# Fitting a minibinder to the strands and loops of a fungal lectin domain

Exposed strands pose a chemical problem: a binder must cover their nonpolar side chains while replacing the hydrogen bonds that nearby polar groups made with water. Here that surface belonged to a ricin B lectin domain-containing protein from Collybiopsis luxurians FD-317 M1. All structures and binding effects were computed, and would need experiments to confirm them.

Target: MSPPAAGNYYIKNKASGYYVTSDGKDSSSTAVHTTKPNGDLDDKFVFNLRKGDSDQYFISANYSGANVPMCEIIQPGSTVIWTTNGQVFRILDAGPGLYNIRLLGENRFWYDDVASIQPFRTILLNTGRTGDACNWMLQAA

Starting minibinder, 89 residues: MKEKVVKYKIYLLDPNKNIVPVINGHEFLKDIKDFEKLAEKIAKIQYPDAEIVKVIIGKNEVRLRLKDKKTGKYYQLQAYILTEEELNN

In silico complex, binder last:
């Protein structure tokens, strides 16, 4: 199956129905969140995929007119954060209309922690790809 | 042909402490001929006011010595091409 084309997307979690957002960001290096949109999906929910070879991508938000790339924090139980020094993720086929977002060179996957009741949820990294919490939908923006 | 993934590390060169890691990241490299230019671009983005004072080029590696004009501190950018094994693990 073909990887997604380079371009702009809304990124929606299959389990939670929440969208990845640039909203809820703090001043410097902050965690990337998901949230339930209040009404229409605005530019805080738009993410650019810059495609490399095969399944390799940088993922960036267009926050206030500037691309801000994502990378993981290197620690046990790490999360995805906003940085100026982004890293490559792999976007892999996970079934019809579904993708997993995996670290490059490490078997950890983005997941939305559906047990959290917070309005802004931190995207966490899970070993393996169990359940729909690790499944993401990409909707052309 | 295939784009390569370059991993880069930038660390502070401190005569009293040797190595203090500062920045890690990736970039795409389409053509090996552009590797030094890519490393210089990364250095310019991360340290826009730094001067490149030394360049060391290996087969799959580029090292840049950087001097921050404001503080006088030195940094080293080390960039290397990931192997297929590293990409798939």
């Amino acid at each position: 199956m073909s990887p997604p084309a380079a371009g702009n997307y809304y990124i929606k979690n299959k389990a939670s129905g929440y969208y990845v957002t640039s909203d809820g960001k703090d001043s410097s290096s902050t965690a990337v969140h998901t949230t339930k949109p209040n009404g229409d999906l605005d530019d805080k929910f738009v993410f650019n995929l810059r495609k490399g070879d095969s399944d390799q991508y940088f993922i960036s938000a267009n926050y206030s007119g500037a691309n801000v790339p994502m990378c993981e924090i290197i620690q046990p139980g790490s999360t995805v954060i906003w940085t100026t020094n982004g890293q490559v993720f792999r976007i892999l086929d996970a079934g019809p209309g579904l993708y997993n977002i995996r670290l490059l060179g490490e078997n950890r996957f983005w997941y939305d922690d559906v047990a959290s009741i917070q309005p802004f949820r931190t995207i966490l990294l899970n070993t393996g790809r169990t359940g729909d919490a690790c499944n993401w939908m990409l909707q052309a923006a | 042909m295939k784009e390569k993934v370059v991993k880069y590390k930038i660390y502070l060169l401190d005569p009293n402490k040797n190595i203090v890691p500062v920045i890690n990241g990736h970039e795409f490299l389409k053509d090996i001929k552009d590797f030094e230019k890519l490393a210089e671009k990364i250095a310019k983005i991360q340290y826009p006011d730094a001067e490149i004072v030394k360049v060391i080029i290996g087969k799959n590696e580029v090292r840049l010595r950087l001097k921050d004009k404001k503080t006088g501190k030195y940094y080293q950018l080390q960039a290397y091409i990931l192997t297929e094994e590293e990409l798939n693990n």

Each mutant was built from the current lead, the best design up to that point.

## The second strand and its neighbours

Mutant F28W/L82W showed a large predicted loss in affinity. Binder F28, on the second strand, had nestled among target K51, G52, Q56, Y57, F58 and V88, while loop residue L82 grazed target L104. No reliable binding mode emerged. Tryptophan may have been too bulky at 28, although neither substitution was isolated.

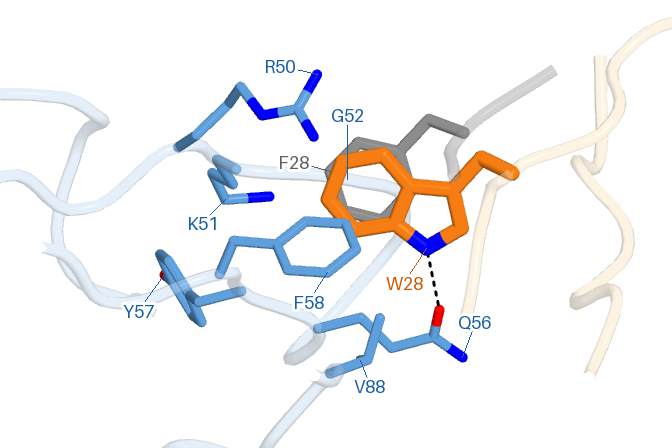
F28W near target Q56, F58 and V88, with the old side chain gray, the new orange and target residues blue. Dashes in these pictures mark polar contacts in a single prediction; only those that persist from model to model count as bonds in the text.

The Y8Q/N24L mutant's computed affinity sank far below the current lead's. Binder N24 had hydrogen-bonded through its backbone to target N85, which Y8, on the binder's first strand, only brushed. The binder docked differently, and neither new residue kept a stable contact.

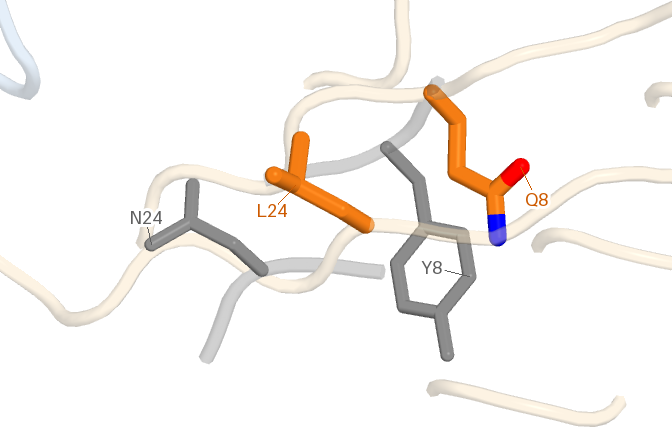
N24L and Y8Q, with the old binder laid onto the new pose.

The binder bearing Y8M/H26M/L82M/N88W was predicted to underperform the current lead. Binder H26 had lain against target F58, Q87, V88 and L104, hydrogen-bonding to the backbones of G86 and V88. Methionine kept some packing but lost those bonds. New packing by binder M82 on target L104, and binder W88 on target R90, apparently did not compensate.

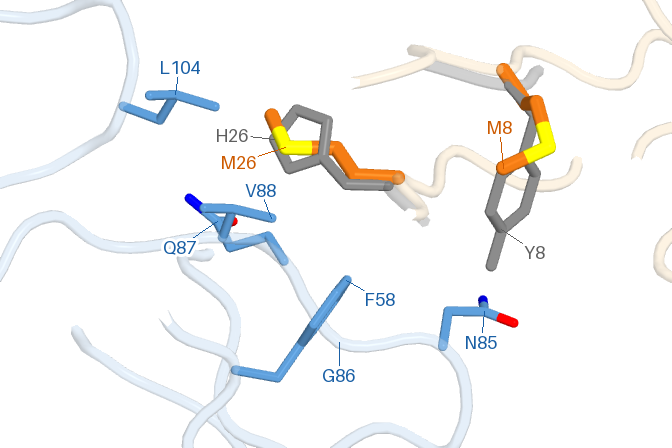
H26M and Y8M near target F58, N85 and V88.

The H26Y/N88Q mutant's affinity was estimated to be lower than the current lead's. Binder Y26 still covered target F58, Q87 and V88, but lacked histidine's hydrogen bonds, suggesting that an aromatic ring alone was insufficient. Binder Q88 made only glancing contacts, and bonds elsewhere to target T84 and R102 disappeared.

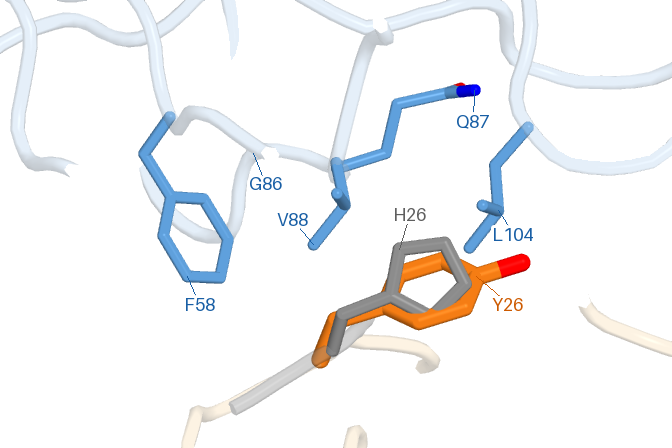
H26Y near target F58, G86 and V88.

Set against the current lead, H26T/F28L/E36K/Q46Y was modelled as a far weaker binder, with no dependable placement. It removed both binder rings that rested on target F58 and V88, a plausible cause. It also replaced binder Q46, which had bonded to target T84, and binder E36, which had no lasting contact.

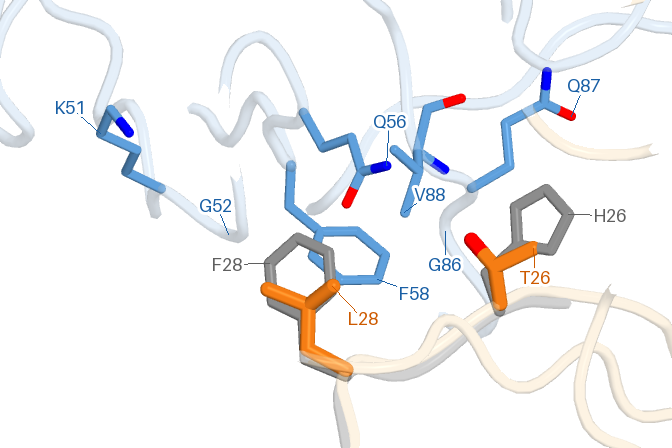
F28L and H26T, laid onto the earlier pose, near target F58 and V88.

## The terminal loops and first helix

Mutant E3L/V5A/E27T/L82R suffered a large computed loss in affinity and could not be placed reliably. Binder E3, V5 and L82 had only skimmed the surface, whereas E27 had formed a salt bridge with target R50. The effect of removing that bridge could not be separated from the other changes.

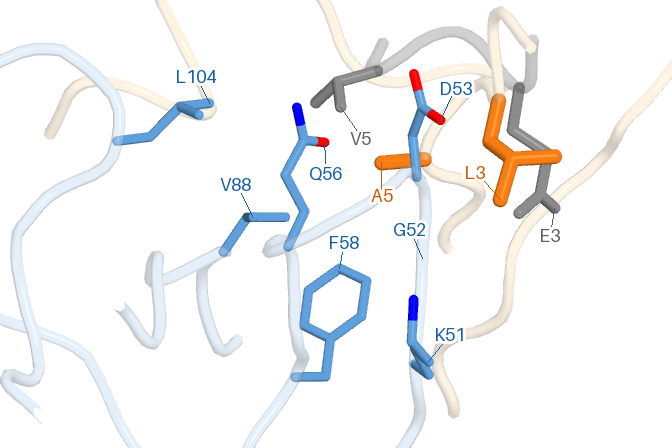
E3L and V5A near target G52, D53 and L104.

The E3L/N24L/Q46N/L87E mutant's predicted affinity rose above the current lead's, and all four substitutions were carried forward. Binder L3 settled on target G52 and made a backbone hydrogen bond to D53, perhaps helped by removing a negative charge near that aspartate. Binder N46 and Y8 bonded to target N85, and the binder's tail gained backbone bonds to target R90 and G105. Binder L24 and E87 touched only lightly. E3L and N24L had each appeared in a losing mutant, so context mattered.

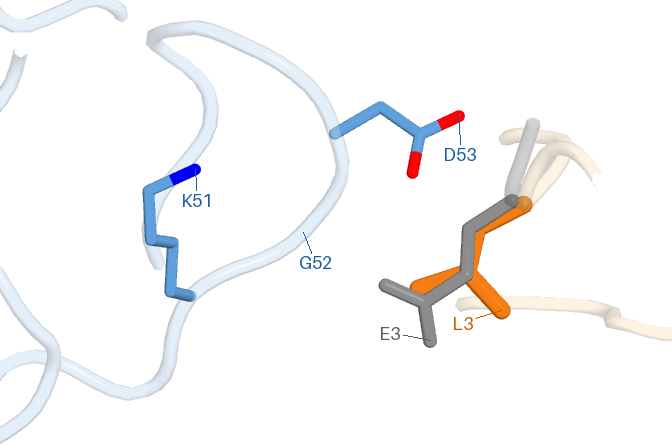
E3L beside target K51, G52 and D53.

The binder bearing K7E/I45F outperformed the current lead in the predictions and replaced it. On the binder's first helix, F45 reached target T84, whereas isoleucine had made no sustained contact. The longer aromatic side chain plausibly extended the interface, although a charge effect from binder E7, still out of contact, remained possible.

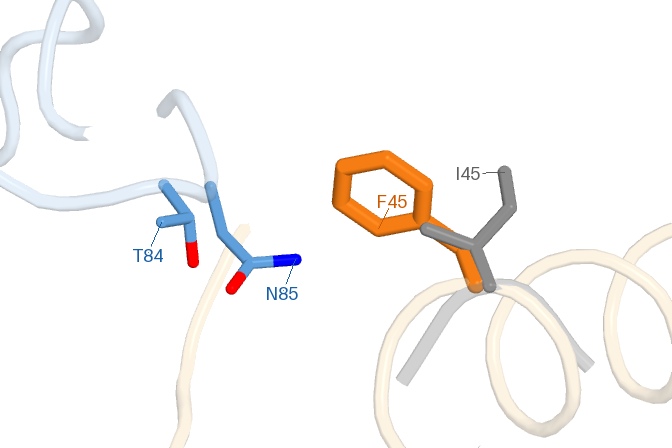
I45F beside target T84 and N85.

The L3K/E27K/E87Q/N89F mutant's affinity was estimated to fall below the current lead's. The new loop residues all made backbone hydrogen bonds, but binder K27 lost the salt bridge to target R50. Placing a positive charge near that arginine may have contributed, as may the loss of binder L3's packing.

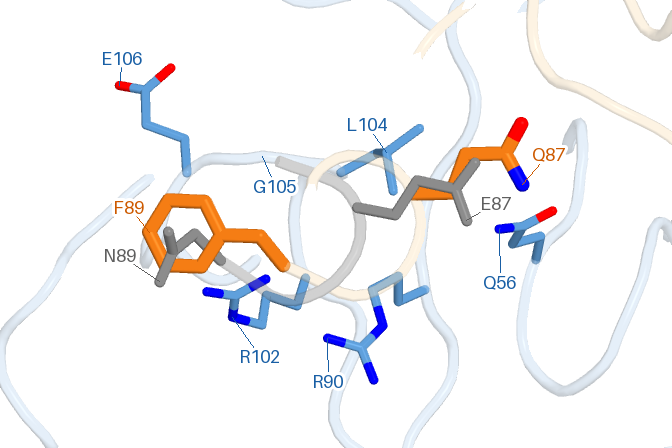
N89F and E87Q near target Q56, R102 and G105.

Compared with the current lead, E86R/N88H was a weaker predicted binder. Binder N88's backbone bond to target R90 vanished, and neither new residue held a contact. Arginine may also have suited a tail lying near target R90 and R102 poorly.

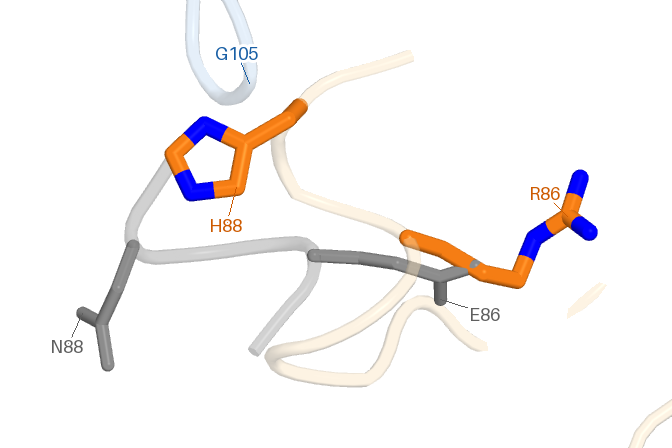
N88H and E86R near target G105, with the old binder laid onto the new pose.

## The strand pairing and flanking loops

Mutant L3A/H26T gave a large predicted loss in affinity, with no convincing binding mode. Alanine shortened the binder side chain that had covered target G52 and D53, while threonine probably could not span target F58, Q87 and V88 as histidine had.

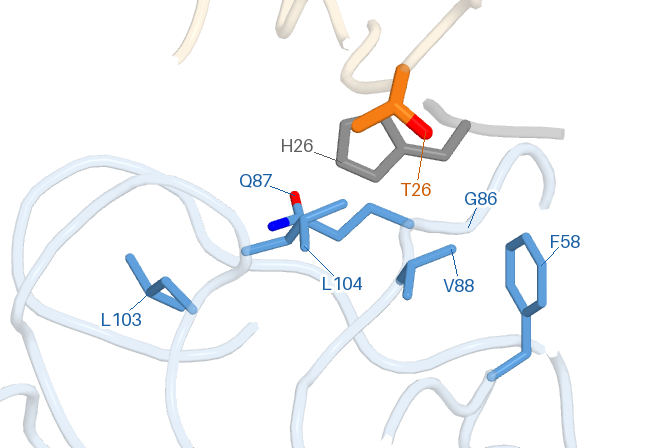
H26T near target F58, Q87 and V88.

The K2E/V5L/H26T/E87L mutant's expected affinity dropped far below the current lead's, and its placement was uncertain. Binder K2 had grazed target D53, V5 had rested on target L104, and E87 had bonded to target Q56. H26T was again a suspect, though never tested alone.

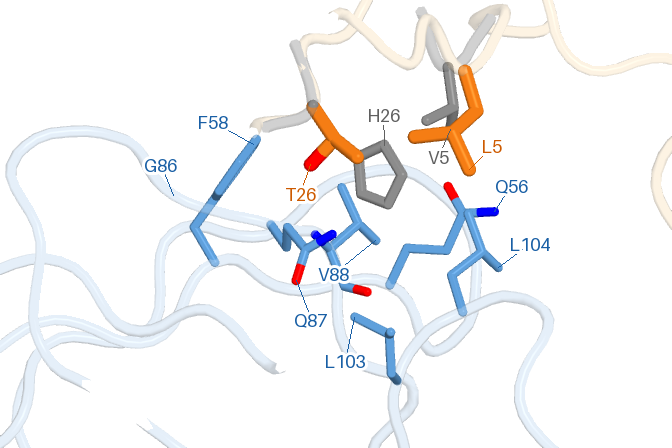
H26T and V5L, laid onto the earlier pose, near target V88 and L104.

The binder bearing H26I/E87V was computed to underperform the current lead by a wide margin, without a settled orientation. Neither branched, nonpolar side chain could reproduce its predecessor's hydrogen bond, to the backbone of target V88 or to target Q56 respectively.

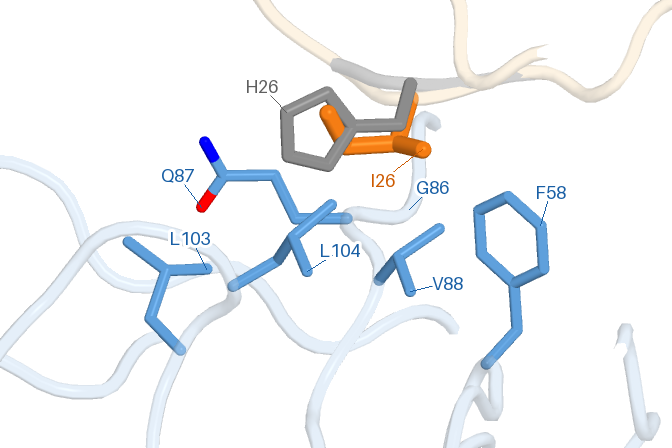
H26I, laid onto the earlier pose, near target G86 and V88.

The E27M/E86Q/E87M/N89L mutant's affinity was estimated to be close to that of the current lead, which was retained. The salt bridge to target R50 and the bond to Q56 were lost, but binder M87 leaned on target L104, and binder L89 made backbone bonds to target R90 and R102. Neither lost interaction seemed indispensable, at least with this possible compensation.

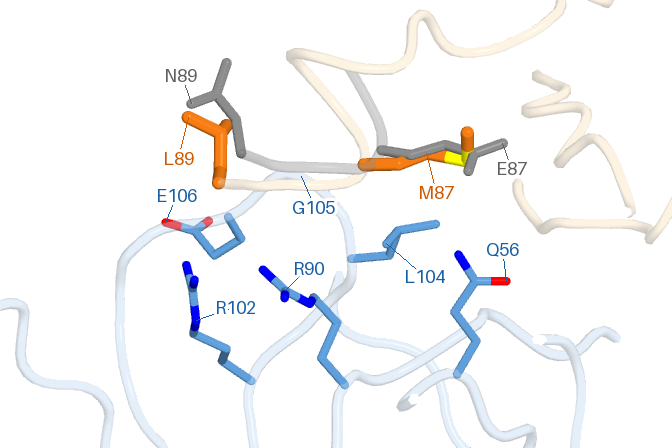
N89L and E87M near target R90, R102 and L104.

Set against the current lead, K17G/V20I/I23V/N89Q was a stronger predicted binder and took its place. Binder G17 and I20 stayed out of contact, V23 kept the packing on target N85, and Q89 lay against target G105 without asparagine's backbone bonds. Elsewhere, binder L24 reached target P76 and binder E87 paired backbones with target G105, while binder N46 released target N85. A subtle repositioning was plausible, but no single contact explained the gain.

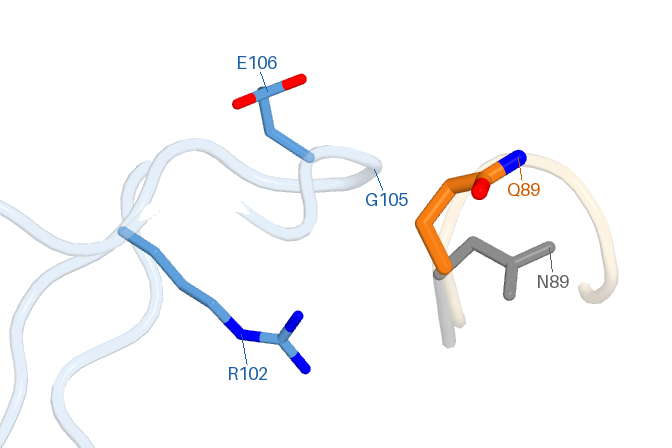
N89Q near target R102, G105 and E106.

Mutant H26E/V55A/Q78K/E87I showed a large modelled loss in affinity and no trustworthy pose. Binder V55 and Q78 had lain outside the interface. Glutamate at 26 probably suited target F58 and the V88 backbone poorly, while isoleucine at 87 removed the side chain that had bonded to target Q56.

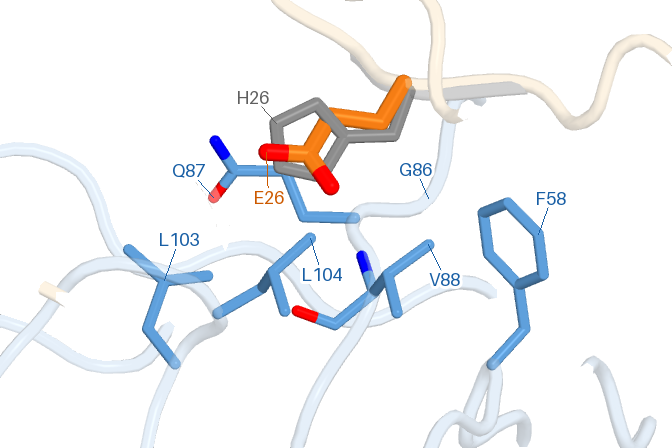
H26E, laid onto the earlier pose, near target F58 and V88.

## The amino-terminal segment

The L3I/V5A mutant's predicted affinity sank far below the current lead's. Binder I3 still met target G52 but lost the backbone bond to D53, and binder A5 scarcely reached target L104. The binder shifted, shedding packing on target P76, N85 and Q87. Either branching near the backbone at 3 or lost bulk at 5 could have unseated it.

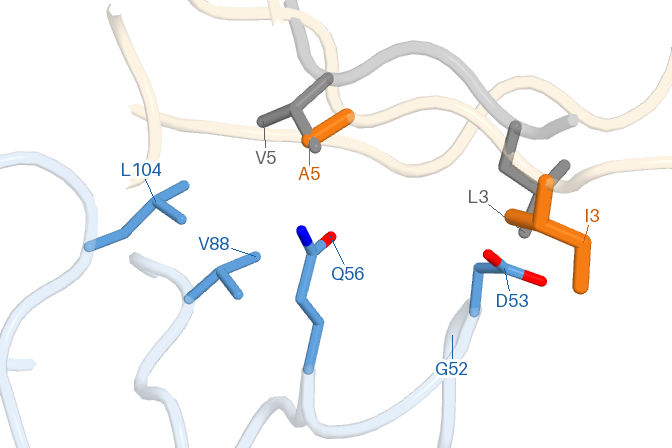
L3I and V5A near target G52, D53 and L104.

The binder bearing L3F/E86D was expected to underperform the current lead. Binder F3 preserved leucine's contacts with target G52 and D53, and binder D86 still brushed target G105. These local contacts did not explain the decline, though binder L24 lost its hold on target P76.

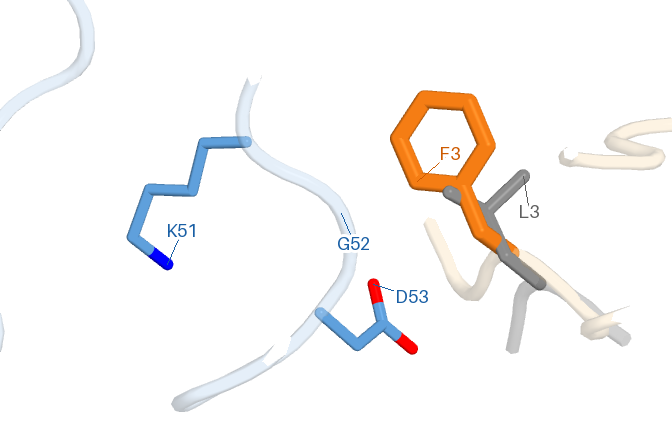
L3F beside target K51, G52 and D53.

## The interface as a whole

The best design combined E3L, K7E, K17G, V20I, I23V, N24L, I45F, Q46N, L87E and N89Q. It was predicted to bind far better than the starting minibinder, with a confidently modelled interface.

Final sequence: MKLKVVEYKIYLLDPNGNIIPVVLGHEFLKDIKDFEKLAEKIAKFNYPDAEIVKVIIGKNEVRLRLKDKKTGKYYQLQAYILTEEEENQ

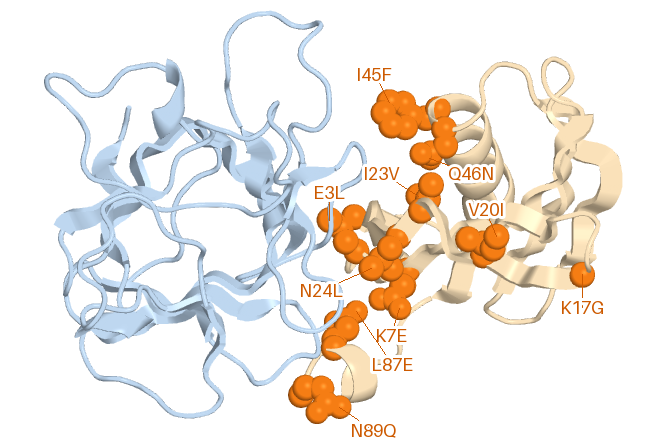
The final complex, with the target pale blue, the binder pale orange and the substituted side chains as orange spheres.

The predictions favored a binder centred on its second strand. There H26 combined ring packing with hydrogen bonds to the backbones of target G86 and V88, and binder F28 filled the neighbouring patch around target F58. Every mutant that replaced either residue fared worse, although each carried other substitutions too.

Around that centre, the favored binder had leucine at 3 against target G52 and D53, valine at 5 against target L104, Y8 and V23 against target N85, and leucine at 24 against target P76 and Q87. Its glutamates at 27 and 87 engaged target R50 and Q56, though methionines were tolerated in one combination, and its tail made backbone contact with target G105. The predictions disfavored mutants that resized F28, gave up H26's hydrogen bonding, replaced L3 or V5, or placed positive charge near the target's arginines.